# Nanobody mutations at the surface of a DUF2442 domain

The target is a DUF2442 domain-containing protein from Gammaproteobacteria, and the sequence used may be one domain of it. Its binding site is formed by β-strands, a short helical stretch and the adjoining loops. The binder is a 121-residue nanobody. Every structure and outcome described here is a computational prediction, and none is a measurement.

Target sequence: MTLPKVSTVIAKPGYILVLKFTDGKTGEVCIAESLHGPLFEPLRKPENFLLAAVDDFGAVYWPLPECNHTPDYAPDALYRMLG

Starting nanobody: QVQLVESGGGLVQAGGSLRLSCAASGRSFRILSSGWFRQAPGKEREFVAVVIWEDGSTDYAHSVKGRFTISRDNAKNTVYLQMNSLKPEDTAVYYCAVQVERPRGQSRYYWGQGTQVTVSS

The predicted pose of the binder on its target:
Amino acid sequence: MTLPKVSTVIAKPGYILVLKFTDGKTGEVCIAESLHGPLFEPLRKPENFLLAAVDDFGAVYWPLPECNHTPDYAPDALYRMLG
Amino acid sequence: QVQLVESGGGLVQAGGSLRLSCAASGRSFRILSSGWFRQAPGKEREFVAVVIWEDGSTDYAHSVKGRFTISRDNAKNTVYLQMNSLKPEDTAVYYCAVQVERPRGQSRYYWGQGTQVTVSS
Repeated sequence: MTLPKVSTVIAKPGYILVLKFTDGKTGEVCIAESLHGPLFEPLRKPENFLLAAVDDFGAVYWPLPECNHTPDYAPDALYRMLG
Repeated sequence: QVQLVESGGGLVQAGGSLRLSCAASGRSFRILSSGWFRQAPGKEREFVAVVIWEDGSTDYAHSVKGRFTISRDNAKNTVYLQMNSLKPEDTAVYYCAVQVERPRGQSRYYWGQGTQVTVSS
């Protein structure tokens, strides 16, 4: 059993991530309820949220230039949200 | 590598129009999304508009809705920003950003160097 990996992410307005996984599963998830606390609150700004990208490990992250800490989202959590 | 060429900025009087272009070039790349951001002197960079390449869906900052239109040309790998009814507060350096798919689904953003838009009263 292998861990899910995101192959493609596109952020849409309304805190929506359009996802494709390496196993071919696709879908959209709304992560608005996750965007709280010091790490994730900055993503409520569209200029930050829309920068979602995929790292070398298949996780979604946001390369925010003003933060030393980079928000990320575990691919297995996102996979479960597609349900 | 992907290179971005921005054009179309300049000086315009209030009420006027400008059209910005941002052309992406390079070897073996696919655009996922693109957008425009702007930064006025002494202010934070702000989001202006975004277009999703696959389905053409768009969104805009509230301050520009109804006045600005983002569009793209798939064949030319070019994103446009049509700016109508320009106001002095639209004065800023405008940056395009292009999200590019890399092999095996990794993605990377490329940024233009910026083009100045100045709106005089």

Residues are numbered sequentially along each chain, not by an antibody scheme. In the starting model, the binder's CDR1 and CDR2 loops lie against target T8, I10, K12 and P13. CDR3 hydrogen bonds to the backbone of target V9, L50, A52 and V54, and also to target D56. Binder framework residues F37, F47 and W111 cover target P46, E47, L50 and L51, while binder E44 forms a salt bridge with target K45.

Each step mutates the working design, the best nanobody so far, and is compared with it.

## Step 1: L32Y+D59K+S107V

Binder L32 rests against target T8 and I10, binder D59 lies on target P13, and binder S107 hydrogen bonds to the backbone of target V54. When it comes to L32Y+D59K+S107V, predicted binding gets much worse.

The variant has no reliable placement on the target, so its contacts cannot be read. Valine lacks the serine hydroxyl, tyrosine adds bulk and lysine reverses a charge, and any of these could be responsible. The starting nanobody remains the working design.

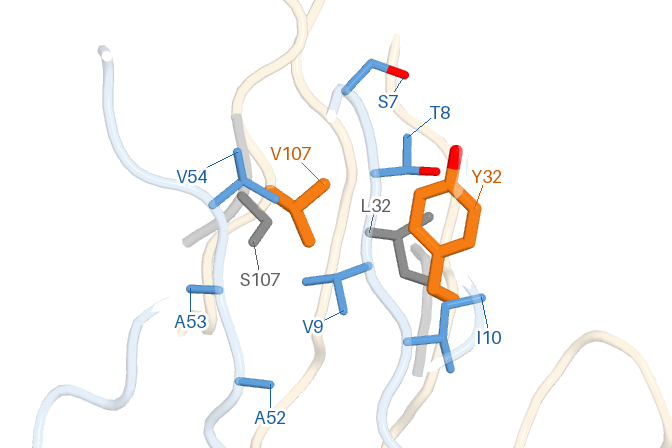
S107V and L32Y are shown near target T8, I10 and V54, with old side chains in gray, new ones in orange and target residues in blue. Here and below, any dashes link polar atoms that lie close in one sampled model; the text counts only contacts that most of the models share.

## Step 2: L32E+E101N+G105A

L32 of the binder contacts target T8 and I10, whereas binder E101 only grazes target T8 and binder G105 grazes target S7 and V54. Predicted affinity following L32E+E101N+G105A, with the working design as reference, decreases sharply.

No dependable complex emerges. A carboxylate beside the hydrophobic target I10 is a plausible liability, but the three mutations are not separated, and all are dropped.

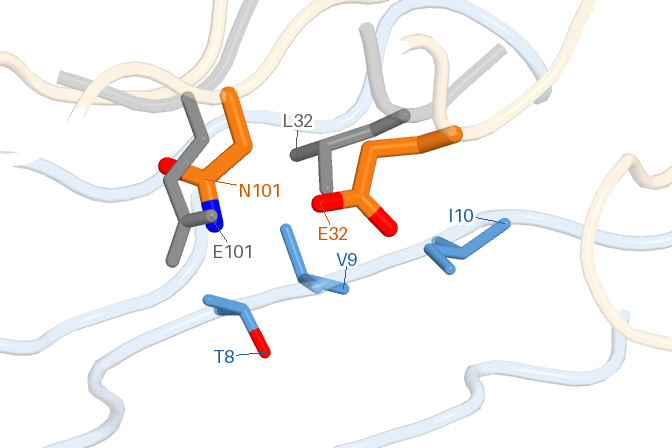
L32E and E101N are shown with target T8, V9 and I10.

## Step 3: S107W+Y109V

Binder S107 bonds to the backbone of target V54, and binder Y109 bonds to that of target L50 while leaning on target L51. In the computational screen, S107W+Y109V is predicted to weaken binding greatly.

The model cannot place this variant with confidence. Both hydroxyls disappear, and a small side chain becomes large while a large one becomes small, which probably spoils the fit of CDR3. Neither mutation is kept.

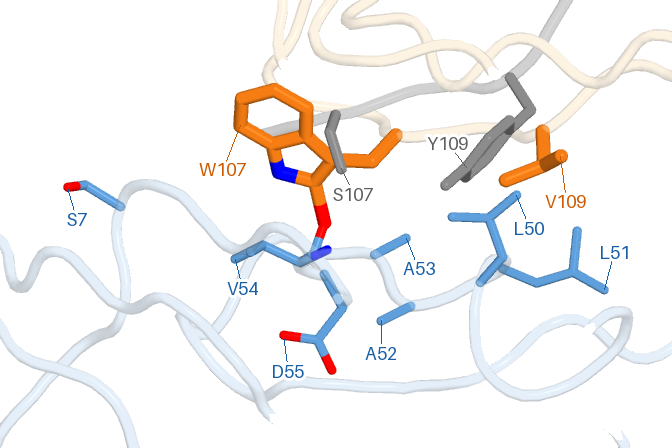
S107W and Y109V are shown along target L50, L51, A53 and V54.

## Step 4: E101R+Q106K+Y109R

Binder E101 brushes target T8, binder Q106 touches and hydrogen bonds to target D56, and binder Y109 engages target L50 and L51. Modelled binding under E101R+Q106K+Y109R is severely impaired.

The binding mode is again uncertain. Lysine could in principle pair with target D56, but any such benefit may be outweighed by trading an aromatic ring for a charge beside the target's leucines. The working design is unchanged.

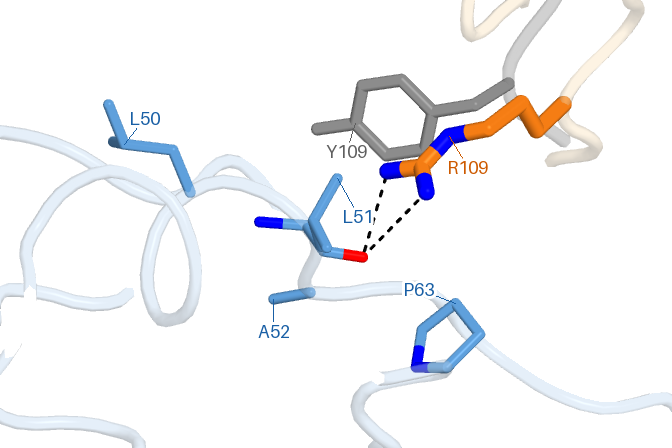
Y109R is shown near target L50, L51, A52 and P63.

## Step 5: Y109W

Binder Y109 lies on target L51 and hydrogen bonds to the backbone of target L50. With Y109W alone, predicted binding gets better.

Tryptophan keeps the contact with target L51 and hydrogen bonds instead to the backbone of target L51 and A52. Indole combines a broad nonpolar face with an NH donor, which probably suits a leucine bordered by accessible backbone. Y109W enters the working design.

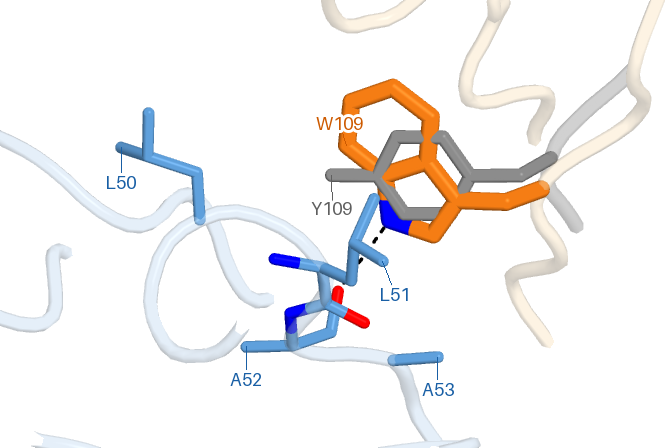
Y109W is shown with target L50, L51, A52 and A53.

## Step 6: Q99I+S107F+W109M

All three binder residues bond to target backbone: Q99 at V9 and A52, S107 at V54, and W109 at L51 and A52. Expected affinity following Q99I+S107F+W109M falls steeply.

No trustworthy arrangement is found. None of the new side chains can donate a hydrogen bond, so polar groups on the target may be left without partners. The set is discarded.

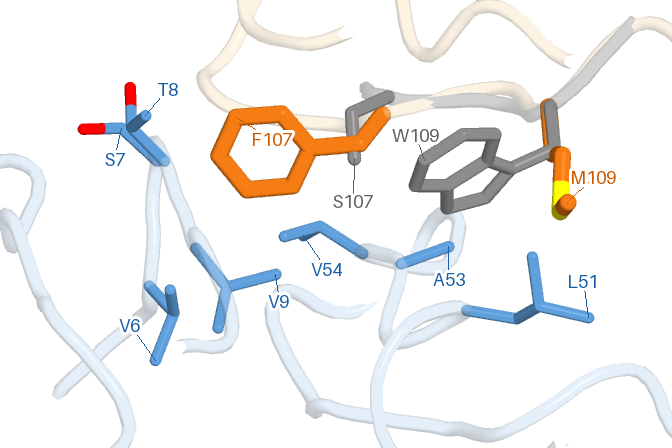
W109M and S107F are shown near target V9, L51, A53 and V54, with the variant laid onto the earlier design's pose.

## Step 7: S107H

Binder S107 holds the backbone of target V54, partly through its own main chain, much as paired strands do. The screen predicts that S107H weakens binding.

Histidine bonds to the backbone of target S7 and touches target T8, A53 and V54, but the hydrogen bonding to target V54 is gone. Binder L32 also loses target T8. The ring appears too large to allow the close main-chain pairing, and serine stays.

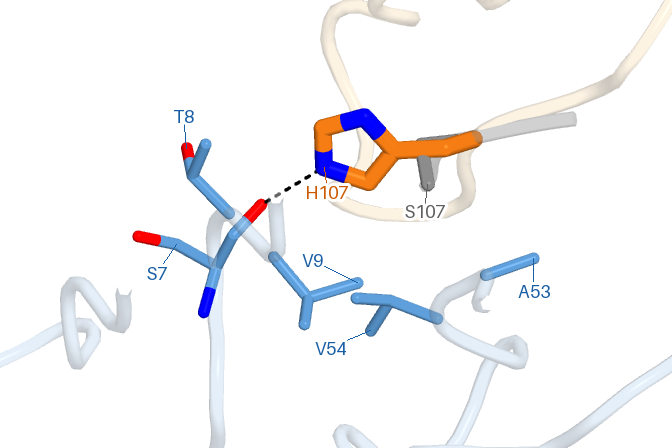
S107H is shown among target S7, T8, A53 and V54.

## Step 8: Q106N+S107T

Binder Q106 touches and bonds to target D56, next to the pairing of binder S107 with target V54. Predicted binding under Q106N+S107T is improved.

The shorter N106 retains the hydrogen bond to target D56. T107 preserves the bonding to target V54 and adds close contact with target T8 and V54. Elsewhere, binder F37 reaches target L51 and binder E101 settles against target T8. Threonine keeps a hydroxyl, adds a methyl group and favors extended backbone, which may explain the gain, although the credit cannot be divided. Both mutations are carried forward.

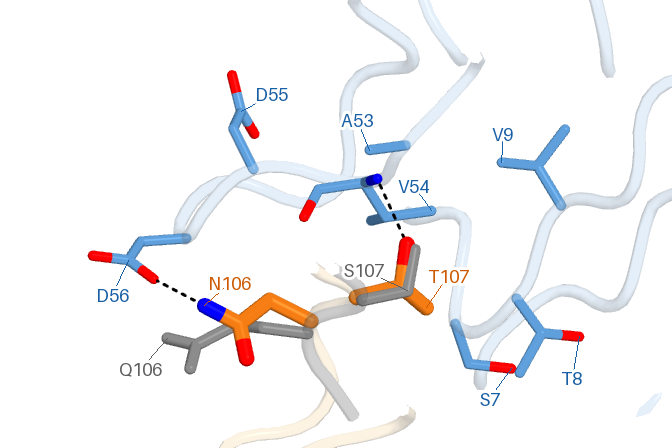
S107T and Q106N are shown with target T8, V54, D55 and D56.

## Step 9: R102G

Binder R102 lies in CDR3 and makes no lasting contact with the target. For R102G, computed binding gets worse.

Glycine makes no contact either, and binder R108 gains a salt bridge with target D56, so the contacts do not explain the decline. Glycine may make the loop too flexible. R102 is retained.

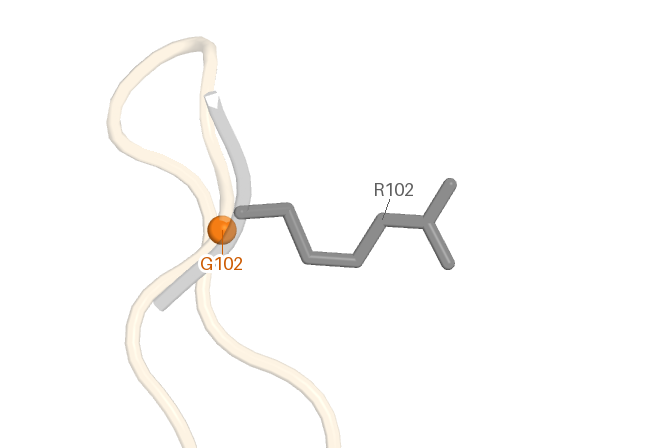
R102G is shown, with no target residue close enough to be drawn.

## Step 10: S33V

Binder S33, in CDR1, has no steady partner on the target. Relative to the working design, predicted affinity following S33V increases.

Valine meets target I10, giving this hydrophobic strand residue a nonpolar partner. That apparently outweighs the loss of the bond from binder Q99 to target A52 and of the contact between binder T107 and target T8. S33V joins the working design.

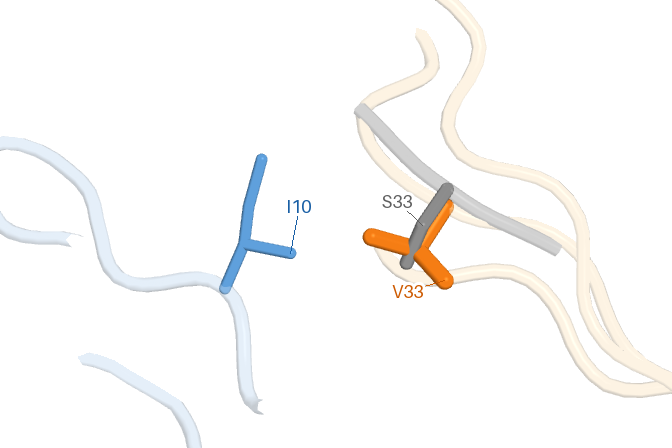
S33V is shown beside target I10.

## Step 11: G105N

Binder G105 makes only glancing contact with target V6, S7 and V54. In the screen, G105N is predicted to leave binding about the same.

Asparagine skims the same residues and target D55, and binder T107 regains target T8. The position seems peripheral enough to accept a side chain without profiting from it. G105N is not adopted.

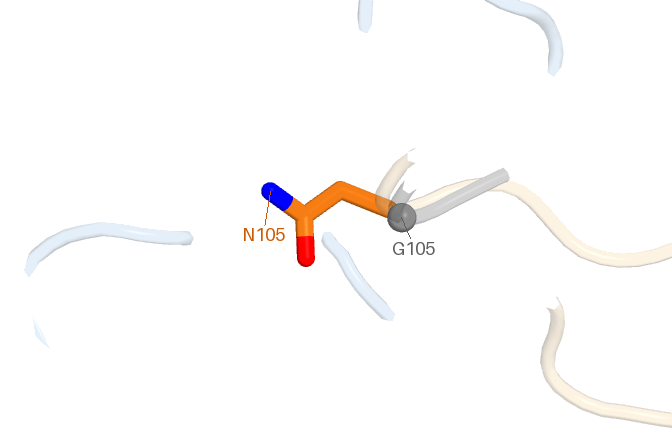
G105N is shown, with no target residue near enough to appear.

## Step 12: Q99I

Binder Q99 now hydrogen bonds to the backbone of target V9. Modelled binding under Q99I is greatly impaired.

This mutation alone leaves the complex without a reliable structure. Isoleucine cannot replace the amide's hydrogen bond, and its β-branch may also fit poorly. Q99I could therefore account for much of the loss in step 6. Glutamine stays.

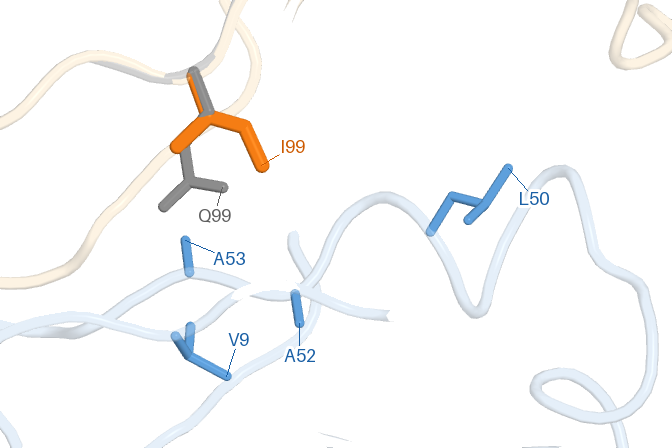
Q99I is shown near target V9, L50, A52 and A53, with the variant laid onto the earlier design's pose.

## Step 13: F29L+I52Y+W53T

Binder I52 rests on target I10 and K12, while binder F29 and W53 have no persistent target contact. When it comes to F29L+I52Y+W53T, predicted binding gets better.

Y52 touches the same target residues, and L29 and T53 remain out of contact, so the contacts offer no clear explanation. The ring may cover target I10 and the aliphatic part of target K12 more fully, or the smaller residues may help the loops settle. All three pass into the working design together.

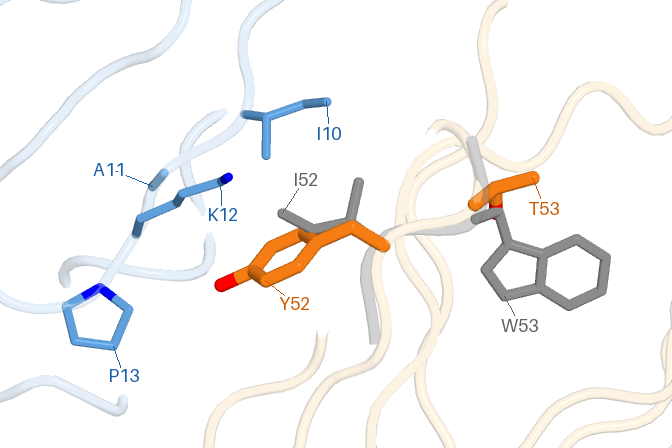
I52Y and W53T are shown near target I10, A11, K12 and P13.

## Step 14: Y52F+S57K

Binder Y52 covers target I10 and K12, and binder S57 just reaches target K12. Computed affinity following Y52F+S57K decreases markedly.

F52 keeps both contacts, and K57 has no steady partner. Binder L32 gains target I10, binder D55 forms a salt bridge with target K12, and binder Q99 regains target A52. Binder E44 also moves away from the like-charged target E47. However, binder F37 loses target L51 and binder N106 loses target D55.

These mixed changes do not readily explain so large a drop. The missing tyrosine hydroxyl or a new positive charge near target K12 could contribute. Neither mutation is kept.

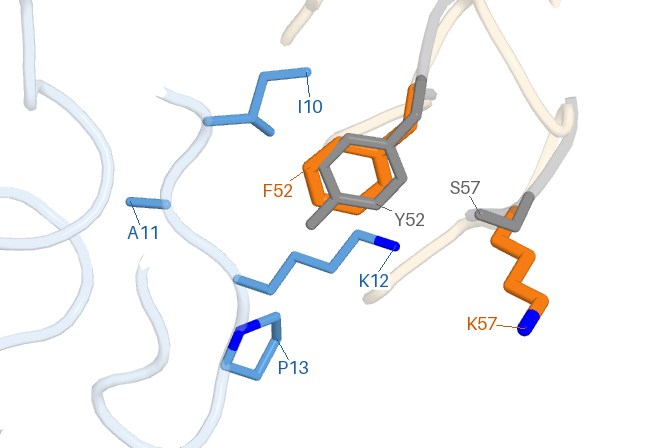
Y52F and S57K are shown with target I10, A11, K12 and P13.

## Step 15: D59L+W109M

Binder D59 lies against target P13, and binder W109 covers target L51 while bonding to the neighboring backbone. The screen predicts that D59L+W109M weakens binding substantially.

The variant cannot be positioned with any certainty. Methionine is hydrophobic but lacks the flat ring and NH donor of tryptophan, a likely cost, though D59L may share responsibility. The working design stands.

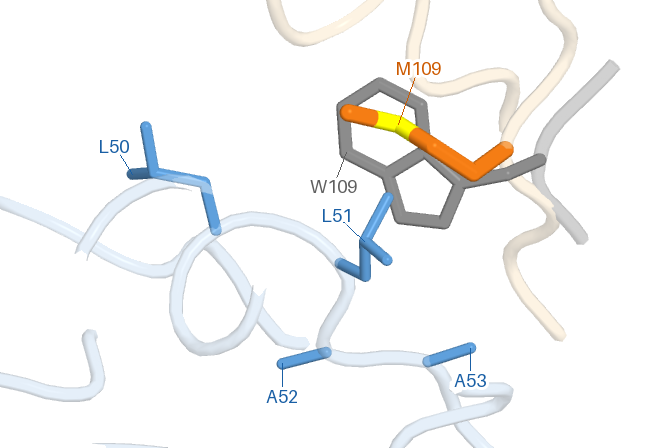
W109M is shown with target L50, L51, A52 and A53.

## Step 16: W109R

Binder W109 contacts target L51 and bonds to the backbone of target L51 and A52. Predicted binding under W109R is heavily impaired.

No credible complex results. Arginine has donors to spare, so hydrogen-bonding capacity alone seems insufficient. Together with the earlier variants, this suggests that the site prefers an uncharged aromatic ring bearing a donor. W109 remains.

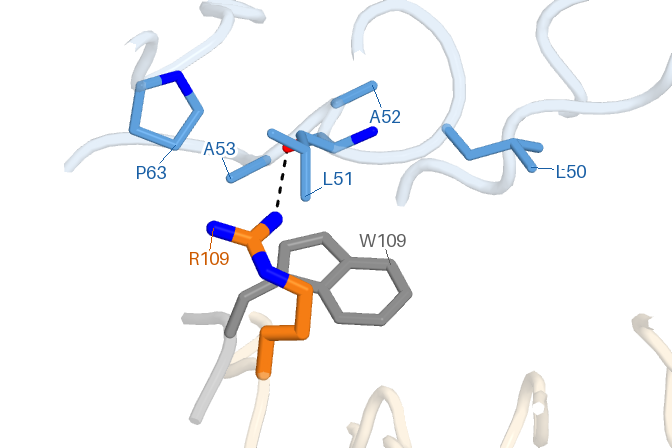
W109R is shown near target L50, L51, A52 and P63.

## Step 17: L32M+S57A+R108K

Binder L32 touches target T8, binder S57 grazes target K12, and binder R108 has no steady contact. With L32M+S57A+R108K, expected binding gets much worse.

M32 still touches target T8, while A57 and K108 have no lasting partners. Binder F37 loses target L51, as in step 14, which also replaces binder S57. Either shared feature may matter, but neither is isolated, and the contact changes are small for such a loss. The mutations are dropped.

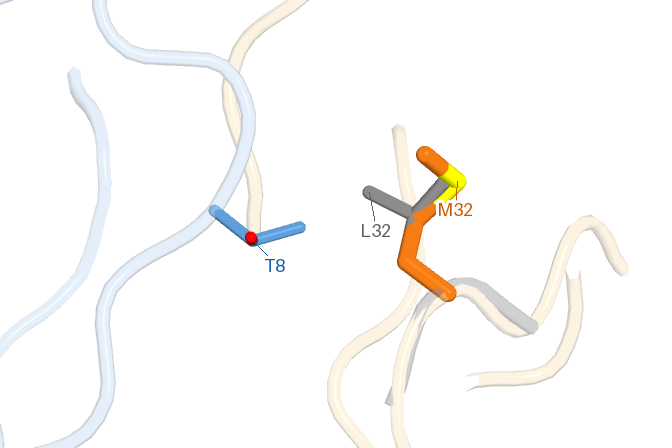
L32M is shown beside target T8, with the old binder laid onto the new pose.

## Step 18: E54R

Binder E54, in CDR2, makes no sustained contact with the target. Predicted affinity following E54R is essentially maintained.

Arginine finds no steady partner either, so charge at this position probably matters little. E54R is not carried forward.

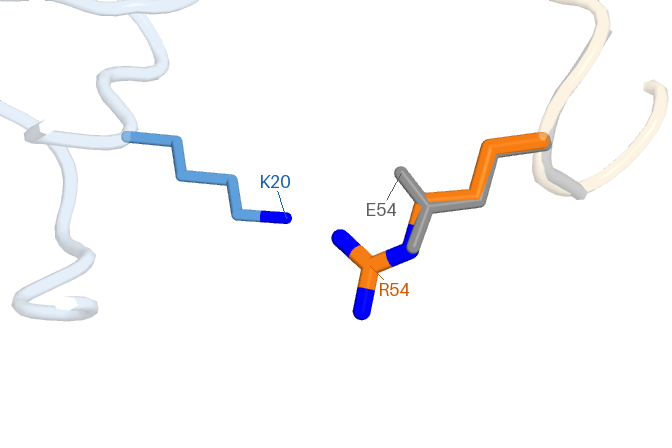
E54R is shown with target K20.

## The final design

The best design overall is the one from step 13, carrying F29L+S33V+I52Y+W53T+Q106N+S107T+Y109W. It is predicted to bind far better than the starting nanobody, and its interface is modelled with confidence.

Final nanobody: QVQLVESGGGLVQAGGSLRLSCAASGRSLRILVSGWFRQAPGKEREFVAVVYTEDGSTDYAHSVKGRFTISRDNAKNTVYLQMNSLKPEDTAVYYCAVQVERPRGNTRWYWGQGTQVTVSS

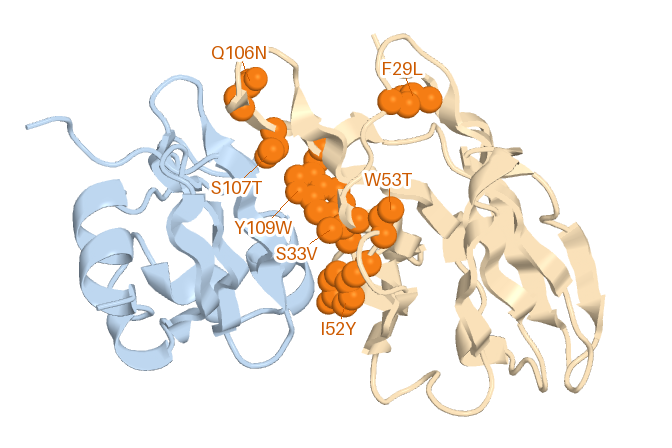
The whole final complex is shown with the target in pale blue, the binder in pale orange and the side chains that differ from the start as orange spheres.

## What this target wants from a binder

The predictions favor a CDR3 that satisfies the target's backbone. That means glutamine at binder position 99 for target V9, a small hydroxyl residue at 107 for target V54, and an aromatic donor at 109, preferably tryptophan, for target L51 and A52. Threonine at 107 does best in combination with N106, whose amide bonds to target D56.

Around these anchors, the models favor nonpolar coverage. Binder L32 and V33 meet target T8 and I10, and binder Y52, introduced along with L29 and T53, lies over target I10 and K12. Binder F37, F47 and W111 cover the helical stretch, with binder E44 paired to target K45, although these framework residues are never varied.

The predictions argue against isoleucine at binder position 99, bulky rings at 107, arginine at 109 and glycine at 102. Replacements at binder positions 32, 57 and 59 appear only in combinations that fare badly, so they warrant caution without being individually ruled out. Binder positions 54 and 105 tolerate the substitutions tried, with no predicted gain.